Nanobody substitutions against a ThiS family protein

The target is a ThiS family protein, one of a group of small sulfur carriers that end in a pair of glycines.

Target sequence: MPRVLFTPQLKRFTETPEVQTPATTLRAALEAAFAVNPRLRGYVLDDQGHMRPNVVAFIDGRRCQDRVLMDDTLRPDSTVHVLQALSGG

Starting nanobody (VHH): ELQLVESGGGLVQAGGSLTVSCAASGDTDSIILMGWSRQAPGKERELVAEIDSGGDTRYADTVKGRFTISRDNAKNTLYLQMNSLKPEDTAMYYCAAITLDPDYEYYYHWGQGTQVTVSG

This is the structural model for those sequences.
């Protein structure tokens, strides 16, 4: 099952569990993580449900480019990492 | 131990072009993302451009169409080609990288910065 991991830096603000999910897209995998901890949504997505500029997501080492759809396909053994972008802050 | 060293900053007239470079040394095989951020006096540091290990790029809206990020993996060097420069591009430009180790630990690395000053 795909795994979703969050940067330890978010632990300062909220729980960041490792989530396993049968989801087949990035968006569905993130929603599964938000179901475990709903507070994560506001740190990852904006009001329109798009990935915030200060967030990056990697799927098996490849960066998600479509921050609106987040329709990147996940393999059953995919690992998703959600990190802060290189904003310096 | 990853080290990032920027170079190529300087003074340039508005409308001009400049390339800044970032030489990476040390644990370069663990790099998953590199990029440029900038900080103007009295402002917060902002992302300018980033490029991942697969070559996919992202740009801040304020520089899109004018700046190009690129990476030479053989030389472990990151570039930012800046065209149509404006006075508001004046800032200290920082090279940055994210490394991922085998234990899934993420580390952020920053260079010392190179000054770009756009006059006129």
């Amino acid at each position: 099952m795909p795994r979703v991991l969050f940067t330890p830096q978010l632990k300062r603000f909220t729980e960041t569990p490792e989530v396993q999910t049968p989801a087949t897209t990035l968006r569905a995998a993130l929603e599964a993580a938000f179901a475990v901890n709903p507070r994560l949504r506001g740190y990852v997505l904006d009001d329109q449900g798009h990935m915030r500029p200060n967030v990056v997501a990697f799927i098996d080492g490849r960066r998600c480019q479509d921050r609106v759809l987040m329709d990147d396909t996940l393999r059953p053994d995919s690992t998703v990492h959600v990190l802060q972008a290189l904003s310096g802050g | 131990e990853l080290q990032l060293v920027e170079s190529g900053g300087g003074l340039v007239q508005a409308g001009g072009s400049l390339t800044v470079s970032c030489a990476a040394s040390g644990d370069t095989d663990s790099i998953i993302l590199m990029g440029w951020s900038r900080q103007a006096p009295g402002k917060e540091r902002e992302l300018v451009a980033e490029i991942d290990s697969g070559g996919d790029t992202r740009y801040a809206d304020t520089v899109k169409g004018r700046f190009t990020i690129s990476r030479d993996n053989a030389k472990n060097t990151l570039y930012l080609q800046m065209n149509s420069l404006k006075p508001e591009d004046t800032a200290m430009y920082y090279c940055a990288a994210i490394t991922l180790d085998p234990d899934y630990e993420y580390y952020y690395h920053w260079g010392q910065g190179t000054q770009v000053t756009v006059s006129g």

The site covers a strand surface of the target, including F58, H81 and L83, and continues along the C-terminal tail through L86 to G88. Beside this largely hydrophobic surface lie the target's basic residues R62, R63 and R67. Numbering is sequential along each chain and follows no antibody scheme. All structures and binding effects described here are computed, not measured.

The first design makes the substitution D56N in the binder's CDR2, and predicted binding is essentially unchanged from the start. Both residues form a backbone hydrogen bond to target R63 and rest against target Q65. The neutral amide adds a hydrogen bond to Q65, while binder D52 loses its bond to the R63 backbone, so gain and loss may cancel. The start remains the running best.

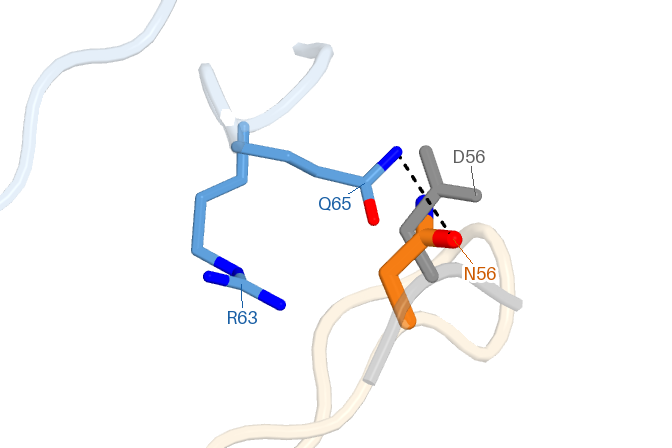
D56N beside target R63 and Q65, with the old side chain in gray, the new one in orange and target residues in blue. Only one of the repeated predictions is pictured each time, with dashes for its possible hydrogen bonds; only those that persist from model to model count as bonds in the text.

Combining L33V in CDR1 with Y106N in CDR3 reduces predicted binding. In the running best, binder L33 lies against target F58 and L86, while binder Y106 contacts target H81 and L83 and hydrogen-bonds to the histidine. Both replacements are smaller and would plausibly cover less of this surface. The variant cannot be placed reliably on the target, however, and neither substitution can be blamed alone. Both are dropped.

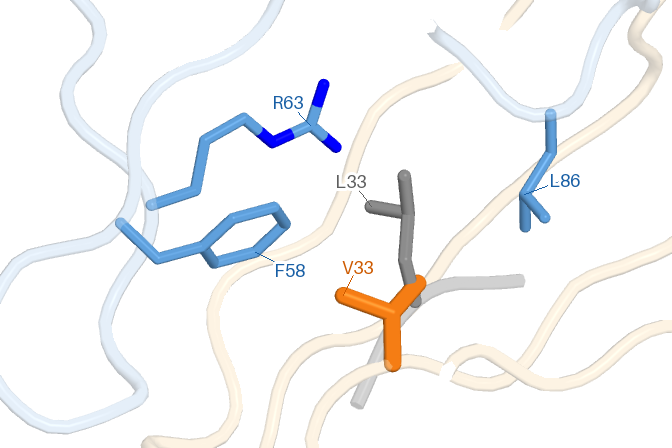
L33V with target F58, R63 and L86.

With G54D in CDR2, predicted binding is improved. The glycine has no consistent contact with the target, whereas the aspartate forms a salt bridge with target R62. Binder D52 and T57 lose backbone-mediated hydrogen bonds with target R63, but pairing an acid with another arginine on this basic patch appears to outweigh that cost. This design becomes the running best.

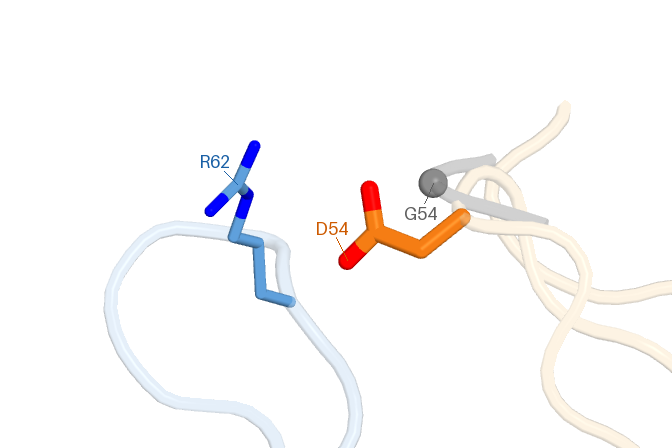
G54D with target R62.

The next design carries A96V in CDR3, and its predicted binding is reduced. Valine contacts target L86 just as alanine does, but the binder's framework loses the contacts of W110 with target L86 and of R45 with target S87. The branched side chain probably takes up room that the tail needs to settle against the framework. Alanine stays.

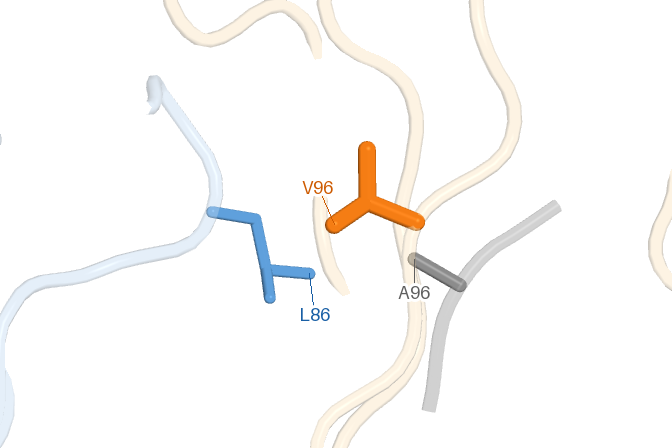
A96V with target L86.

R58I in CDR2 reduces predicted binding sharply. Binder R58 hydrogen-bonds to the backbone of target P53 and lies along target R67, despite sitting close to the positive charges of both R63 and R67. Isoleucine removes that potential repulsion, but it is shorter and its side chain cannot donate a hydrogen bond. No dependable structure emerges for this complex, so it is only an inference that the arginine's contacts are worth more than its charge costs. R58 is kept.

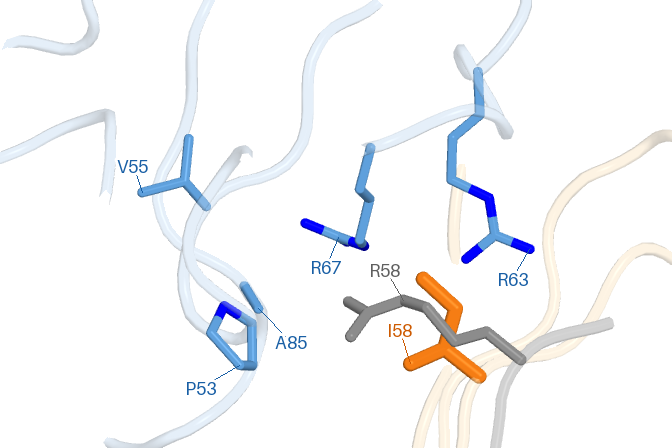
R58I with target P53, V55, R63, R67 and A85.

When D56T in CDR2 is paired with I98F in CDR3, predicted binding is greatly reduced. In the running best, binder D56 hydrogen-bonds to target R63 and Q65, and binder I98 fits against target L83 and L86. A rigid phenyl ring may be too bulky beside those leucines, and threonine removes a negative charge near the basic patch. The variant's placement is uncertain and the two effects cannot be separated. Neither substitution is carried forward.

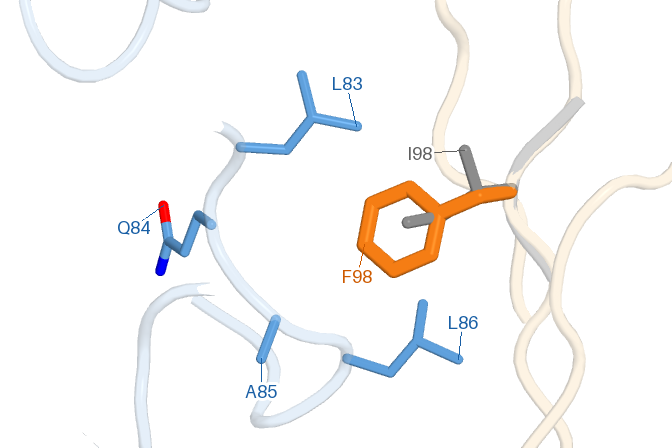
I98F, with the variant laid onto the earlier design's pose, beside target L83, Q84, A85 and L86.

Two CDR1 substitutions, L33R and G35I, together reduce predicted binding. Binder L33 ordinarily meets target F58 and L86, and binder G35 only grazes L86. Arginine would bring a charge onto this hydrophobic surface, and isoleucine would add bulk close to the tail. Either could be responsible, and the modelled complex is too uncertain to decide between them. The running best stands.

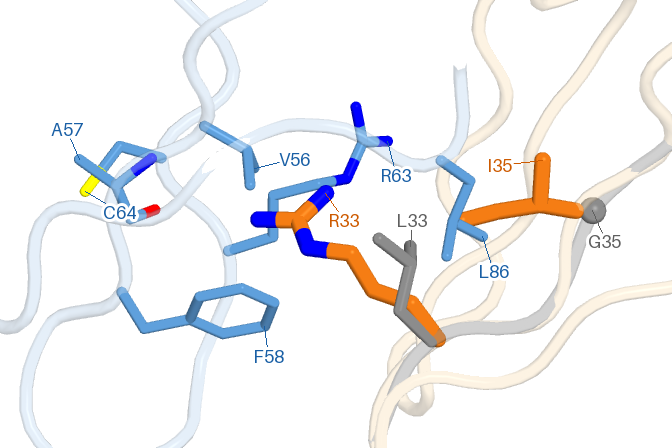
L33R and G35I, laid onto the earlier design's pose, with target V56, A57, F58, R63, C64 and L86.

A design with R58F in CDR2 and Y106F in CDR3 shows a large reduction in predicted binding. The first substitution removes the group that bonds to the backbone of target P53. The second keeps a ring where tyrosine meets target F58, H81 and L83, but removes the hydroxyl available to bond with H81. Lost polar anchoring is a reasonable explanation, though there is no trustworthy pose to confirm it or to divide the effect. The pair is set aside.

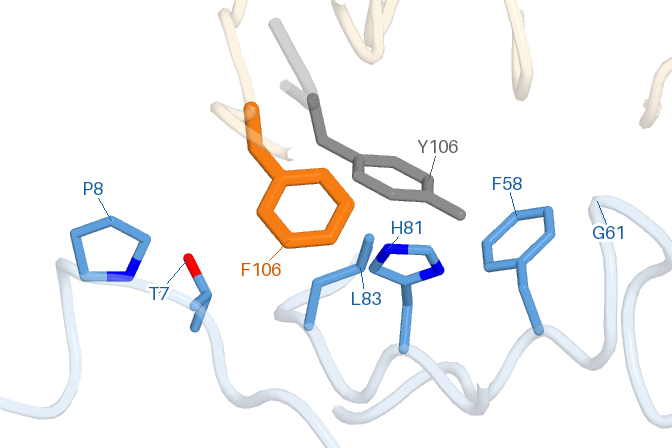
Y106F with target T7, P8, F58, G61, H81 and L83.

I98D in CDR3 leaves predicted binding much reduced. The isoleucine supplies a nonpolar partner for target L83 and L86. Aspartate offers little hydrophobic surface, and burying its charge between leucines would mean shedding water without compensation. That is the likely cause, although the new contacts cannot be established. I98 is retained.

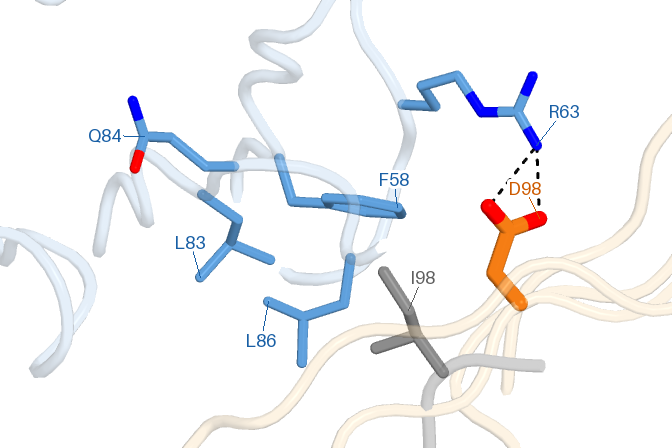
I98D with target F58, R63, L83, Q84 and L86.

With I32V in CDR1, predicted binding is greatly improved. Valine is one carbon smaller and still sits against target F58. Its binder neighbour L33 gains contact with target R63, while binder D56 loses its hydrogen bond to target Q65 and binder Y104 no longer rests on target H81. The smaller residue may let CDR1 seat more comfortably, but these contacts do not explain the size of the gain. The running best now carries I32V and G54D.

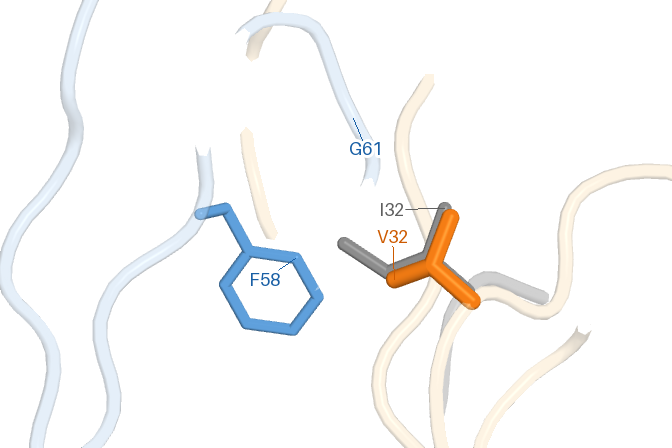
I32V with target F58 and G61.

R58F, made alone on this background, strongly reduces predicted binding. The ring touches target P53, but the arginine's hydrogen bond to that backbone and its contact with target R67 are gone. Gains elsewhere, between binder S37 and E50 and target L86 and between binder D56 and target Q65, do not compensate. Taken with R58I, this suggests that the position needs arginine's reach and hydrogen bonding more than hydrophobic bulk. The substitution is not kept.

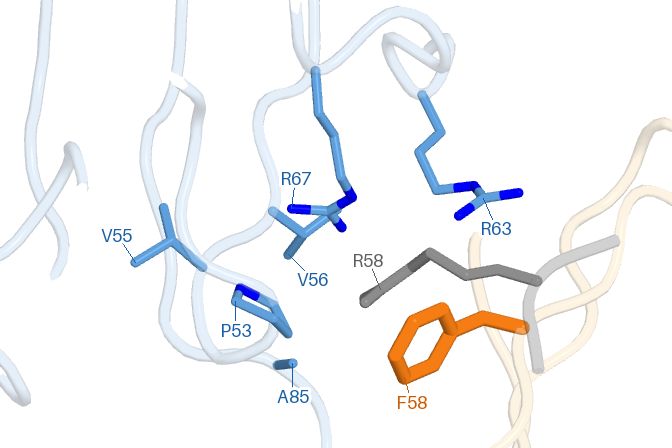
R58F with target P53, V55, V56, R63, R67 and A85.

T57I in CDR2 and L100K in CDR3 together improve predicted binding. Binder residue 57 only brushes target R63 before and after, whereas K100 settles against target G61, which the leucine hardly reached. Elsewhere, binder D52 gains a hydrogen bond to target Q65, binder D56 a salt bridge with target R63, and binder Y104 a backbone hydrogen bond to target H81. Binder L47 loses contact with target L86. The benefit may come from small adjustments of both loops, and neither substitution can take sole credit. Both join the running best.

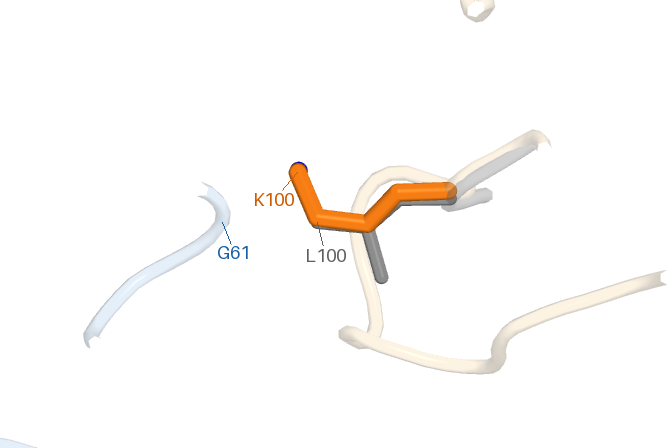
L100K with target G61.

After Y104G in CDR3, predicted binding is about the same. The tyrosine contacts target D60 and bonds through its backbone to target H81, while glycine keeps only a marginal contact with H81. Removing the whole ring has so little effect that this position seems peripheral. The running best keeps its tyrosine.

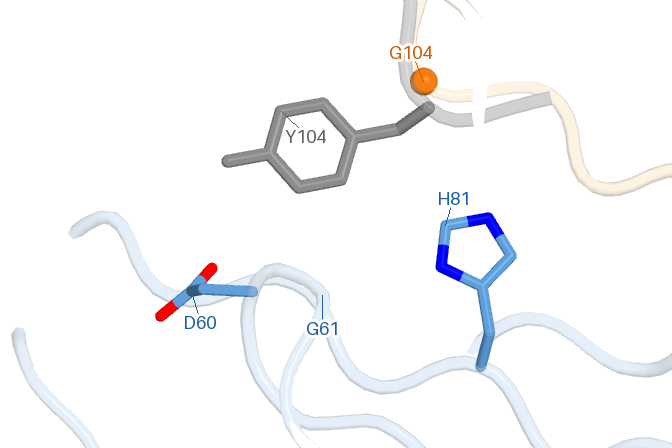
Y104G with target D60, G61 and H81.

Pairing A96L with Y104F, both in CDR3, reduces predicted binding severely. The binder shifts, L96 loses the alanine's contact with target L86, and binder L33 comes away from target F58, R63 and L86. Binder F104 keeps the backbone bond to target H81 but no longer meets target D60. Since valine at 96 is unfavourable and glycine at 104 is tolerated, crowding by the leucine is the likelier cause, though this design does not isolate it. Both are discarded.

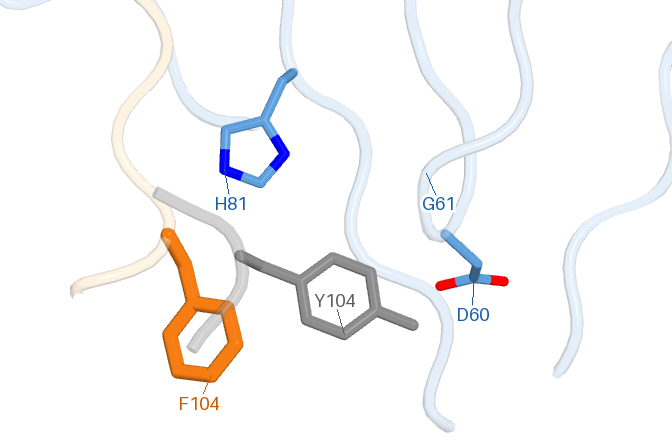
Y104F with target D60, G61 and H81.

Y108F in CDR3 gives a large reduction in predicted binding. The tyrosine lies against target Q84 and hydrogen-bonds to its backbone. Without the hydroxyl, the binder is modelled in a different pose, with F108 against target F58 and G61. This suggests that the bond helps hold the binder in register at the base of the tail. Y108 stays.

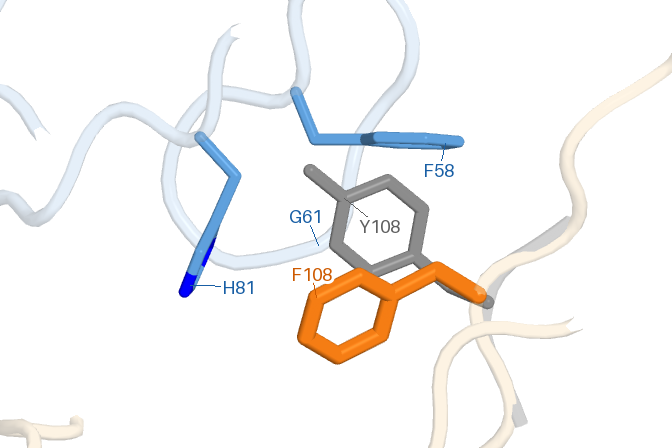
Y108F, with the old binder laid onto the new pose, beside target F58, G61 and H81.

With I57Y in CDR2, predicted binding is reduced. Isoleucine makes only glancing contact with target R63, and tyrosine does little more, skimming R63 and Q65. Meanwhile, binder D52 loses its hydrogen bond to Q65 and binder D56 its salt bridge with R63. The larger ring probably disturbs its neighbours without adding a useful contact, and it is not kept.

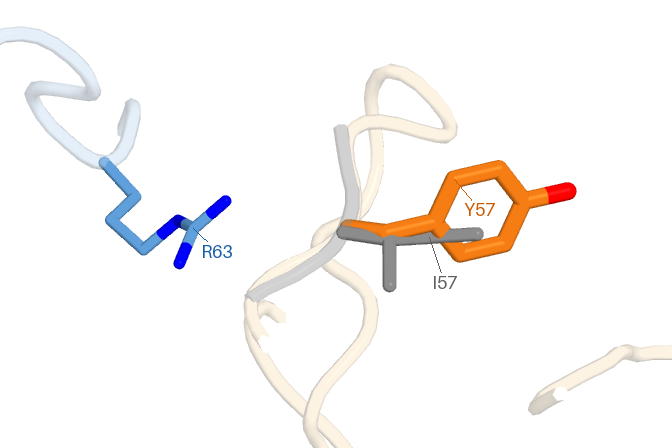
I57Y with target R63.

The best design overall carries I32V, G54D, T57I and L100K. Its predicted binding is greatly improved over the start, and its interface is modelled with confidence.

Final sequence: ELQLVESGGGLVQAGGSLTVSCAASGDTDSIVLMGWSRQAPGKERELVAEIDSDGDIRYADTVKGRFTISRDNAKNTLYLQMNSLKPEDTAMYYCAAITKDPDYEYYYHWGQGTQVTVSG

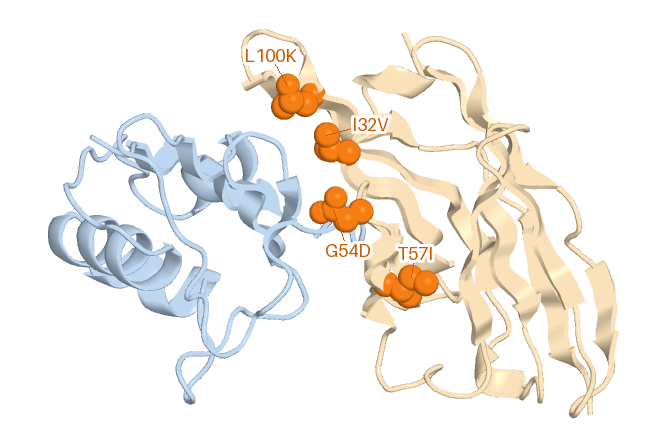
The whole final complex, with the target in pale blue, the binder in pale orange and the side chains that differ from the start as orange spheres.

The predictions favor a binder that covers target F58, L83 and L86 with closely fitted nonpolar side chains: valine at 32, leucine at 33, a small alanine at 96 and isoleucine at 98, supported by the rings of Y106 and W110. Opposite target R62 and R63, they favor an acidic CDR2, with D54 pairing with the former and E50, D52 and D56 with the latter. Binder R58 and Y108 appear to anchor the interface through hydrogen bonds to the target backbone at P53 and Q84. Binder I57 and K100 are favored as a pair, while 104 tolerates glycine and 56, at least in the starting design, asparagine. The changes to avoid in the binder are added bulk at 96, an acid at 98, tyrosine at 57, loss of the hydroxyl at 108, and a hydrophobic replacement for R58, even though that arginine sits among like charges.